# Tuning a minibinder against 3-hydroxybutyryl-CoA dehydratase

The target is 3-hydroxybutyryl-CoA dehydratase from Enterocloster.

Target sequence: MAMMQFEQKTVDTLKIGDFSLFTKTVSETDIVLYAGISADFAPVHLNEQYAAQTRFGSRIAHPMLLGTMAGGAIYRLLSPSSICVKREFEVIAPVFAGETVTIRAEIASLDREHNRVVVEFECYNVKEELVLRGSSLEALDLVEGEQVKA

Starting binder, our first template: GIEAYRPEFKNEESFVIFKNLVEALMEMERGIESAANPYEQLLDQLKYENGYSDAEIERIIEMVEEEAEARR

The predicted pose of the binder on its target:
Amino acid sequence: MAMMQFEQKTVDTLKIGDFSLFTKTVSETDIVLYAGISADFAPVHLNEQYAAQTRFGSRIAHPMLLGTMAGGAIYRLLSPSSICVKREFEVIAPVFAGETVTIRAEIASLDREHNRVVVEFECYNVKEELVLRGSSLEALDLVEGEQVKA
Amino acid sequence: GIEAYRPEFKNEESFVIFKNLVEALMEMERGIESAANPYEQLLDQLKYENGYSDAEIERIIEMVEEEAEARR
Repeated sequence: MAMMQFEQKTVDTLKIGDFSLFTKTVSETDIVLYAGISADFAPVHLNEQYAAQTRFGSRIAHPMLLGTMAGGAIYRLLSPSSICVKREFEVIAPVFAGETVTIRAEIASLDREHNRVVVEFECYNVKEELVLRGSSLEALDLVEGEQVKA
Repeated sequence: GIEAYRPEFKNEESFVIFKNLVEALMEMERGIESAANPYEQLLDQLKYENGYSDAEIERIIEMVEEEAEARR
């Protein structure tokens, strides 16, 4: 397999309106792995018998897993040059185990003075219903002397 | 329509990526000045994350172009 080469991104090479799309099926395995790394073992995510008794009727993905998955779309837009400084999002609708979602991430603003990029993102299901939206503040230029500022 | 292509794909994820490829191609035809190329990234996702061969990718590109043409 050929090695992929990483193209560096800077505030000067990016344009407002540049976007990426990332599609992922949120599998039962993904949810279990997220539970393991987050230590969030709430039964609404993991136990179908319990989840069936809730208003959701079946297991749902952790809302925070969905917010984390925005990183997939952001990665495609800004990697290898960025690290997340701040991410805010609103969960609008549940995503059930096994559902496929698409995240669209778009550059909304560029801050050349502080070498920051604001990426806005939306996540929607196969019925094109919005399930999550938010924004991420990303620090760029982690290579050749650039430092991440908190 | 586009649903007729569904049997050509291994799973729902791959079919949704195909639909996104169609949308990305049509956006590129309307917009010229973009540093990001979501079309190529989606093809890479099919190949490296969803296990499609180069021959399968060529066929998928043909299907994307057919669907985009049908929408014009």

All structures and effects on binding here are computed predictions, and none has been tested by experiment.

## Valine 16 to glutamine, proline 38 to tryptophan

Do these two mutations make the binder stronger, weaker or no different?

Result: Weaker, by prediction. In the template, the binder's Val16 rests against the target's Thr23 and Thr100, and its Pro38 against target Phe19. The mutant cannot be placed reliably on the target, so its contacts are unknown. A polar glutamine and a bulky tryptophan may be poor substitutes for two compact, nonpolar side chains.

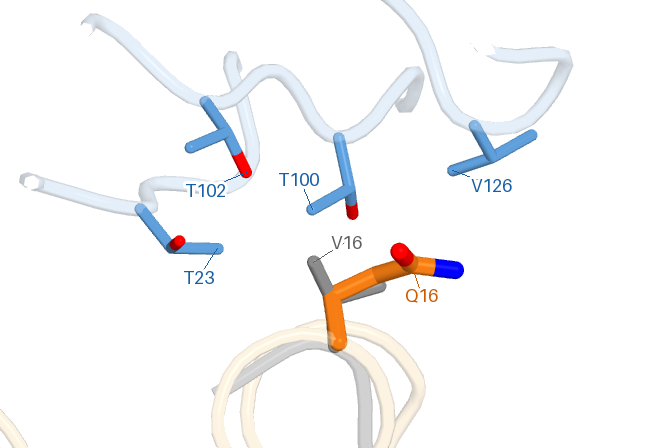
Valine 16 to glutamine, with the old side chain gray, the new one orange, and target Thr23, Thr100, Thr102 and Val126 blue. Each close-up shows one of several predicted models, with close polar atoms joined by dashes; only those that persist from model to model count as bonds in the text.

## Isoleucine 17 to tyrosine, asparagine 20 to threonine

Were the binder to carry this pair, how would it fare against the template?

Result: Likely worse. Both positions lie on the binder's second helix, where Ile17 touches target Thr23, and Asn20 meets target Leu21 while hydrogen bonding to Thr23 and Thr102. Threonine may be too short to make those bonds, or tyrosine too large for its spot, but the mutant's modeled position is too uncertain to tell.

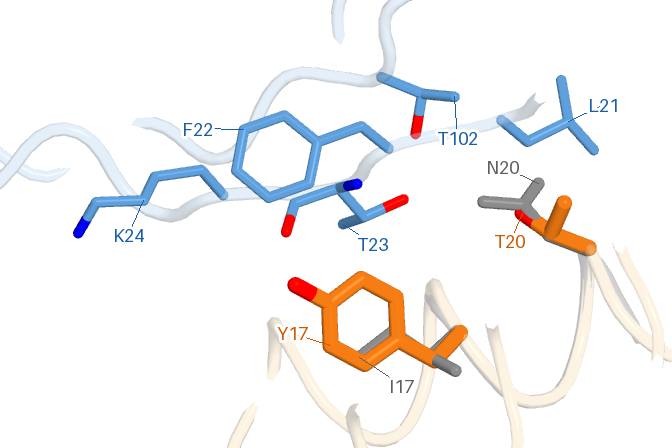
Asparagine 20 to threonine and isoleucine 17 to tyrosine, overlaid on the template's pose near target Leu21, Thr23 and Thr102.

## Leucine 42 to alanine, glutamine 45 to proline

Can the binder's third helix take these mutations without losing affinity?

Result: No, affinity is predicted to fall. The template's Leu42 covers target Leu21, while its Gln45 lies against target Phe22 and hydrogen bonds to the backbone of Thr23. No dependable arrangement emerges for the mutant. Alanine offers less nonpolar surface and proline tends to break helices, so either could be responsible.

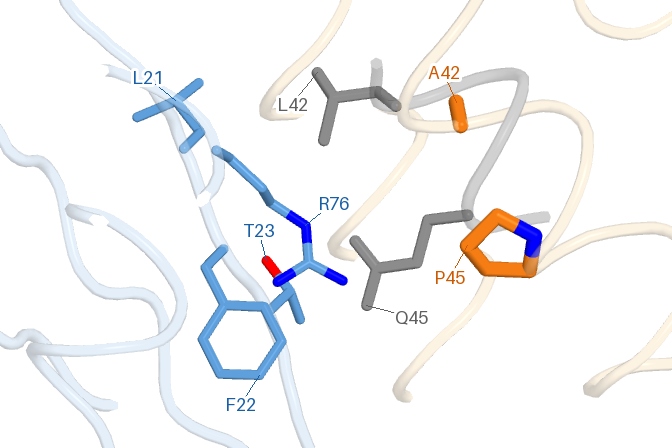
Glutamine 45 to proline and leucine 42 to alanine, beside target Leu21, Phe22, Thr23 and Arg76.

## Glutamate 12 to lysine, glutamine 41 to isoleucine

Which bin does this mutant belong in: stronger binder, weaker binder or no change?

Result: About no change in predicted binding, so the template stays. The binder's Glu12 hydrogen bonds to target Thr100 and touches Val126, and its Gln41 lies along target Arg76, bonding to that residue's backbone. The mutant's own contacts are unresolved. These bonds may be dispensable, or the two mutations may offset each other.

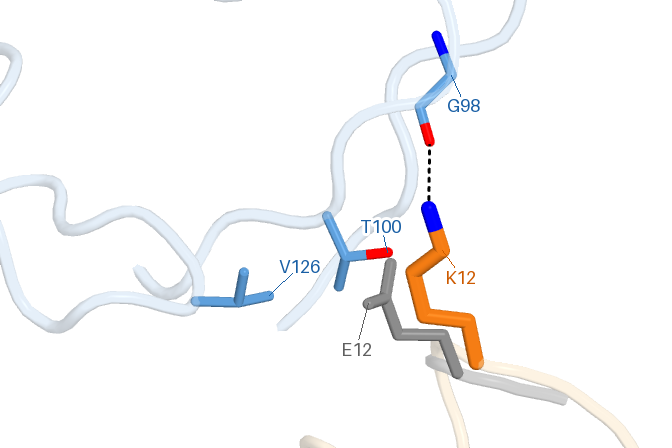
Glutamate 12 to lysine, with target Gly98, Thr100 and Val126.

## Asparagine 20 to leucine, glutamine 41 to aspartate

How would a binder with these mutations compare with the template?

Result: It is expected to do worse. Leucine cannot reproduce the hydrogen bonds from binder Asn20 to target Thr23 and Thr102. Nor can aspartate donate one to the backbone of target Arg76, as glutamine can. Either loss is plausible, though there is no trustworthy model of the complex to check.

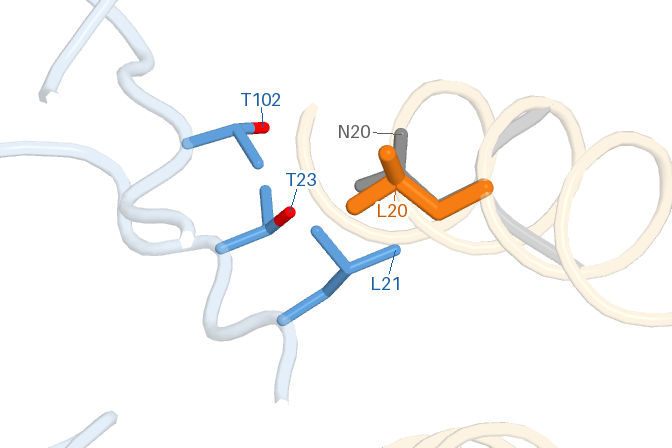
Asparagine 20 to leucine, superimposed on the template's pose with target Leu21, Thr23 and Thr102.

## Glutamate 13 to isoleucine, alanine 35 to valine

Are these two nonpolar replacements tolerated without loss of affinity?

Result: No, computed affinity drops. The binder's Glu13 lies across target Thr23 and Lys24 and hydrogen bonds to the backbone of Thr25, which an isoleucine side chain cannot do. Binder Ala35 bonds to target Asp18 through its backbone, something valine could in principle retain. With the mutant's placement uncertain, neither mutation can be singled out.

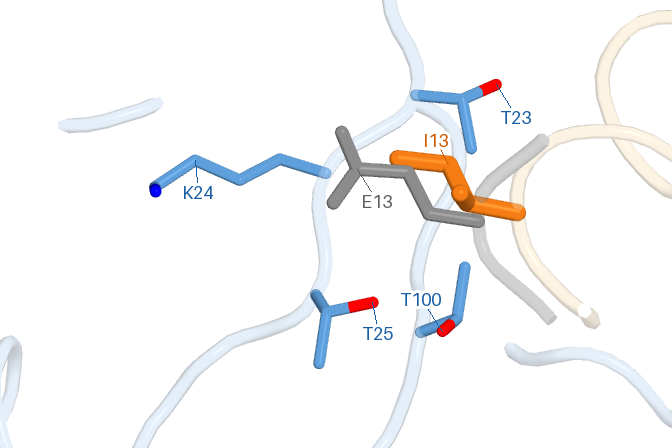
Glutamate 13 to isoleucine, next to target Thr23, Lys24, Thr25 and Thr100.

## Glutamate 8 to tyrosine, asparagine 20 to histidine

Is this mutant a stronger binder, a weaker one or much the same?

Result: A far stronger binder in the prediction, and it becomes the template. Like the asparagine before it, binder His20 touches target Leu21 and hydrogen bonds to Thr102. It gives up the bond to target Thr23 but now also presses against Thr102. On the binder's third helix, Ser34 gains contact with target Phe19, Asn37 bonds to that residue's backbone, and Pro38 reaches target Ser20.

Histidine's flat, polar ring plausibly suits a patch where leucine adjoins threonine. Position 8, on the binder's first helix, makes no lasting target contact before or after, but a contribution from the tyrosine cannot be excluded.

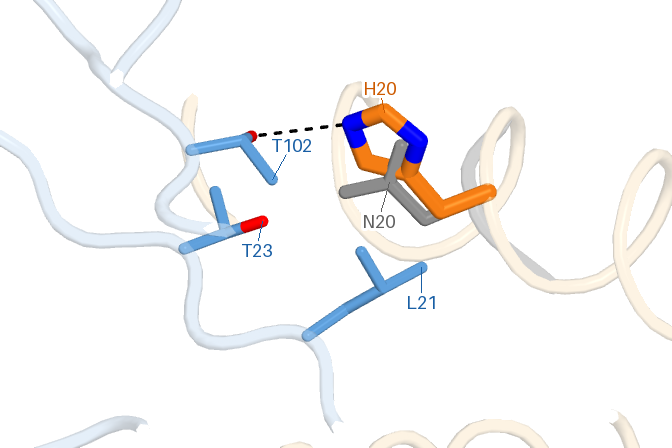
Asparagine 20 to histidine, facing target Leu21, Thr23 and Thr102.

## Isoleucine 17 to asparagine, proline 38 to phenylalanine

If the new template took on these mutations, how would it fare?

Result: Likely far worse. Binder Asn17 only grazes target Thr23, where isoleucine sat snugly. The binder's Pro38 spanned target Phe19, Ser20 and Leu21, and phenylalanine keeps only Leu21. Binder His20 also loses its bond to target Thr102. Gains elsewhere, including a salt bridge from binder Glu33 to target Lys15, apparently cannot compensate for a looser center.

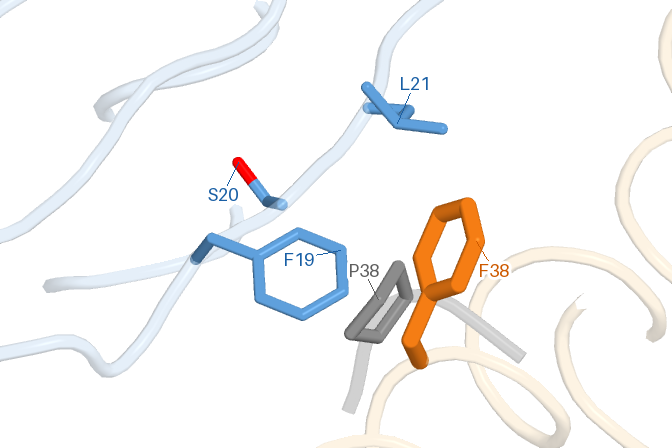
Proline 38 to phenylalanine, alongside target Phe19, Ser20 and Leu21.

## Histidine 20 to glutamine, glutamine 45 to glutamate

Does affinity survive these two mutations?

Result: No, a large loss is predicted. The binder gives up the ring that meets target Leu21 and Thr102, and the neutral amide that bonds to the backbone of target Thr23 becomes a charged group unable to donate a hydrogen bond. Both could matter, although the model settles on no convincing complex.

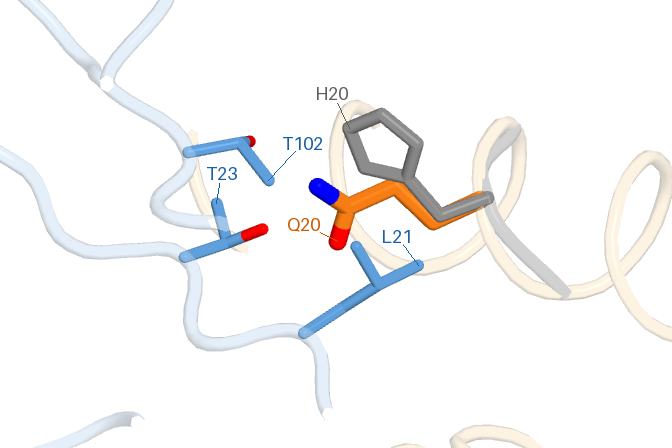
Histidine 20 to glutamine, laid over the template's pose by target Leu21, Thr23 and Thr102.

## Glutamine 41 to aspartate, tyrosine 48 to glutamate

Do two more acidic side chains mean stronger binding, weaker binding or no change?

Result: Much weaker predicted binding. Binder Gln41 leaned on target Arg76, but the shorter aspartate hardly reaches it and forms no salt bridge despite the opposite charge. Binder position 48 has no persistent contact in either form. The binder's Gln45 picks up contacts, while its Ser34, Asn37 and Pro38 lose their recent gains at target Phe19 and Ser20.

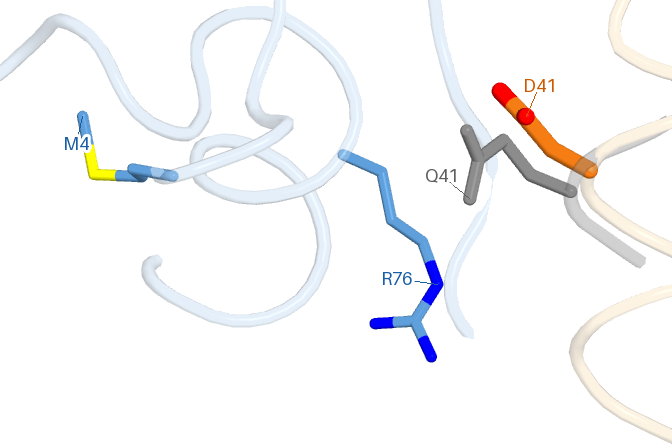
Glutamine 41 to aspartate, with target Met4 and Arg76.

## Glutamate 13 to histidine, tyrosine 48 to threonine

Were the binder to carry both, where would it stand relative to the template?

Result: Far behind, by prediction. Replacing binder Glu13 may sacrifice its hydrogen bond to the backbone of target Thr25 and its fit along Thr23 and Lys24. Binder Tyr48 has no stable target contact to lose, though it could matter indirectly. The mutant's position is too doubtful to decide between these ideas.

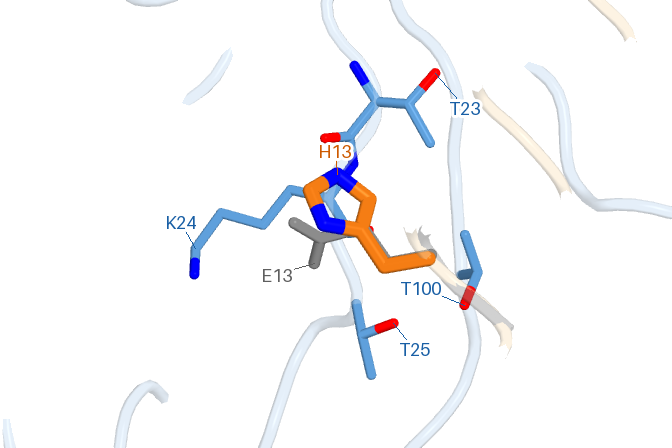
Glutamate 13 to histidine, overlaid on the template's pose near target Thr23, Lys24, Thr25 and Thr100.

## Alanine 24 to leucine, tyrosine 48 to leucine

Are two new leucines tolerated without loss of affinity?

Result: Yes, predicted affinity even improves, and this mutant becomes the template. Ala24, on the binder's second helix, had no consistent contact, whereas leucine reaches target Phe19 and Leu21. Binder Leu48 stays clear of the target. The binder's Gln41 regains its bond to the backbone of target Arg76, while its Asn37 lets go of target Phe19 and its Pro38 of target Leu21. Covering two hydrophobic side chains is the likeliest benefit, though neither leucine is tried alone.

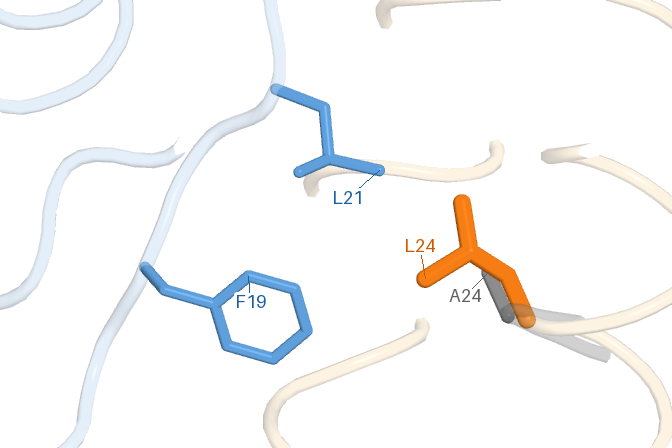
Alanine 24 to leucine, beside target Phe19 and Leu21.

## Glutamate 27 to methionine, serine 34 to asparagine

Stronger, weaker or unchanged: where does this mutant fall?

Result: Stronger, as modeled, and both mutations join the template. Binder Glu27 only brushed target Phe19, and methionine settles against it. Binder Asn34 keeps serine's contact with that ring and adds a hydrogen bond to the backbone of target Gly17. A flexible, nonpolar side chain should suit an aromatic neighbor better than a carboxylate does, but the gain could come from either mutation.

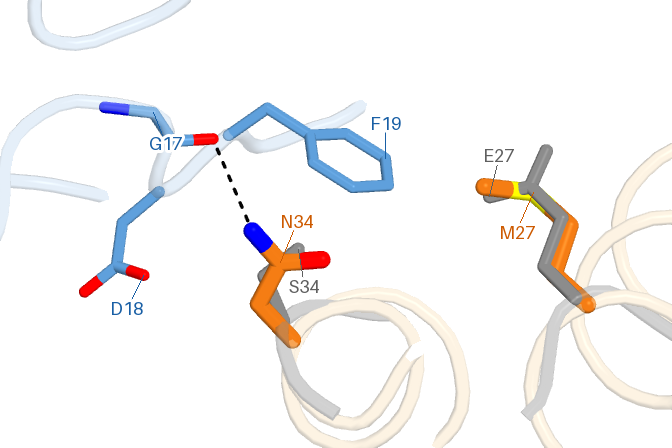
Serine 34 to asparagine and glutamate 27 to methionine, with target Gly17, Asp18 and Phe19.

## Valine 16 to glutamine, methionine 27 to asparagine

How would the binder fare with these two amides, compared with the template?

Result: Likely worse. Binder Gln16 still touches target Thr100 but trades Thr23 for Val126, and binder Asn27 loses hold of target Phe19. The binder's Glu12 and Asn34 also lose their hydrogen bonds, although its Glu33 gains a salt bridge to target Arg104. Both mutations put polar groups where nonpolar ones made contact, which may explain the decline.

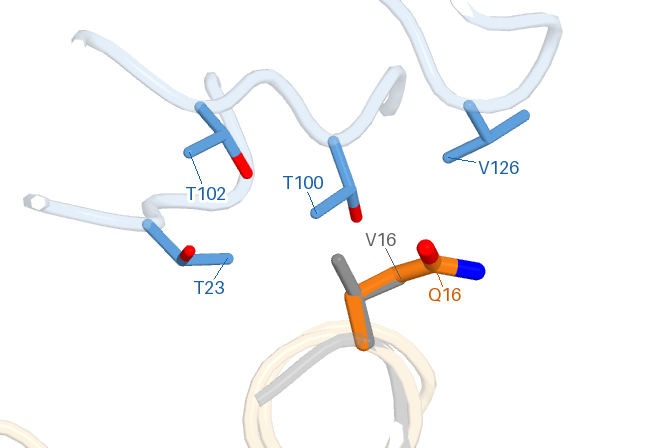
Valine 16 to glutamine, among target Thr23, Thr100, Thr102 and Val126.

## Glutamate 13 to aspartate, histidine 20 to leucine

Can the template accept this pair and keep its affinity?

Result: No, predicted affinity falls sharply. Binder Leu20 still contacts target Leu21 and Thr102 but cannot make histidine's hydrogen bond. Binder Asp13 keeps the backbone bond to target Thr25 and adds bonds to Thr25 and Thr100, yet leaves Thr23, while binder Glu12 loses its own bond to target Thr100. The new bonds may be worth less than the lost ones, though the two mutations' effects cannot be separated.

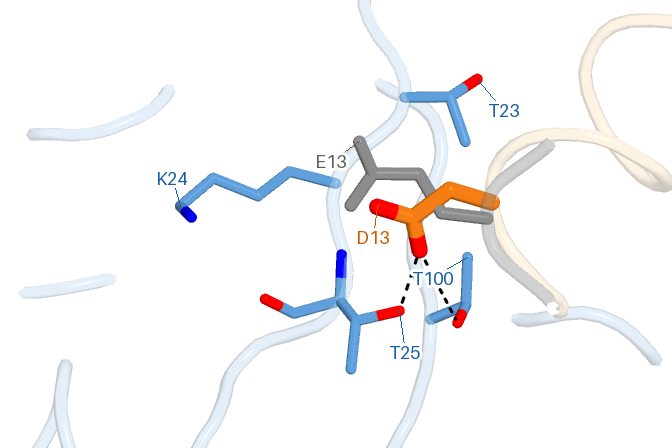
Glutamate 13 to aspartate, near target Thr23, Lys24, Thr25 and Thr100.

## Glutamate 13 to alanine, leucine 42 to arginine

Does this mutant bind more strongly, more weakly or about the same?

Result: More weakly, according to the prediction. Binder Ala13 scarcely meets the target and lacks glutamate's bond to target Thr25. Binder Arg42 keeps leucine's contact with target Leu21 and adds a hydrogen bond to Thr23. However, the binder's His20 loses its bond to target Thr102, and its Val16 and Leu24 part from target Thr100 and Leu21 respectively, suggesting a disturbed central fit.

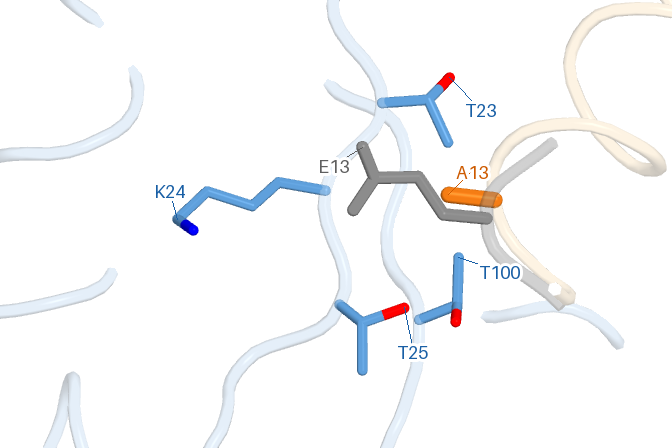
Glutamate 13 to alanine, with target Thr23, Lys24, Thr25 and Thr100.

## What this target wants from a binder

The best design carries glutamate 8 to tyrosine, asparagine 20 to histidine, alanine 24 to leucine, glutamate 27 to methionine, serine 34 to asparagine and tyrosine 48 to leucine. It is predicted to bind far better than the start, with a confidently modeled interface.

Final sequence: GIEAYRPYFKNEESFVIFKHLVELLMMMERGIENAANPYEQLLDQLKLENGYSDAEIERIIEMVEEEAEARR

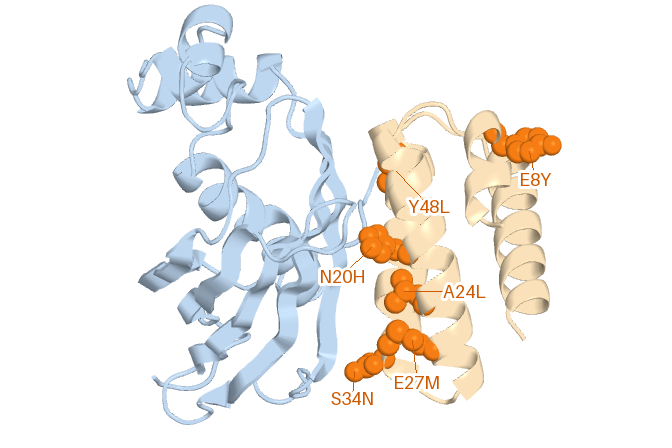
The final complex, with the target pale blue, the binder pale orange and side chains that differ from the start as orange spheres.

The predictions favor two binder helices covering the target strand from Gly17 to Thr25, along with nearby Thr100 and Thr102. On the binder, they favor hydrophobic Leu24, Met27, Pro38 and Leu42 around target Phe19 and Leu21, and Val16 and Ile17 against target Thr23.

The favored polar residues both touch the target and hydrogen bond to it. Binder His20 does so at target Thr102, and every design with another residue there does worse than its histidine counterpart. The binder's Glu13, Asn34 and Gln45 bond to the target's backbone, while its Gln41 and Glu49 engage target Arg76.

The predictions discourage replacing the binder's His20 or Glu13, making its nonpolar contacts polar, placing large aromatics at 38, and using aspartate at 41 or proline or glutamate at 45. Because the mutations all come in pairs, each preference for a single position remains an inference.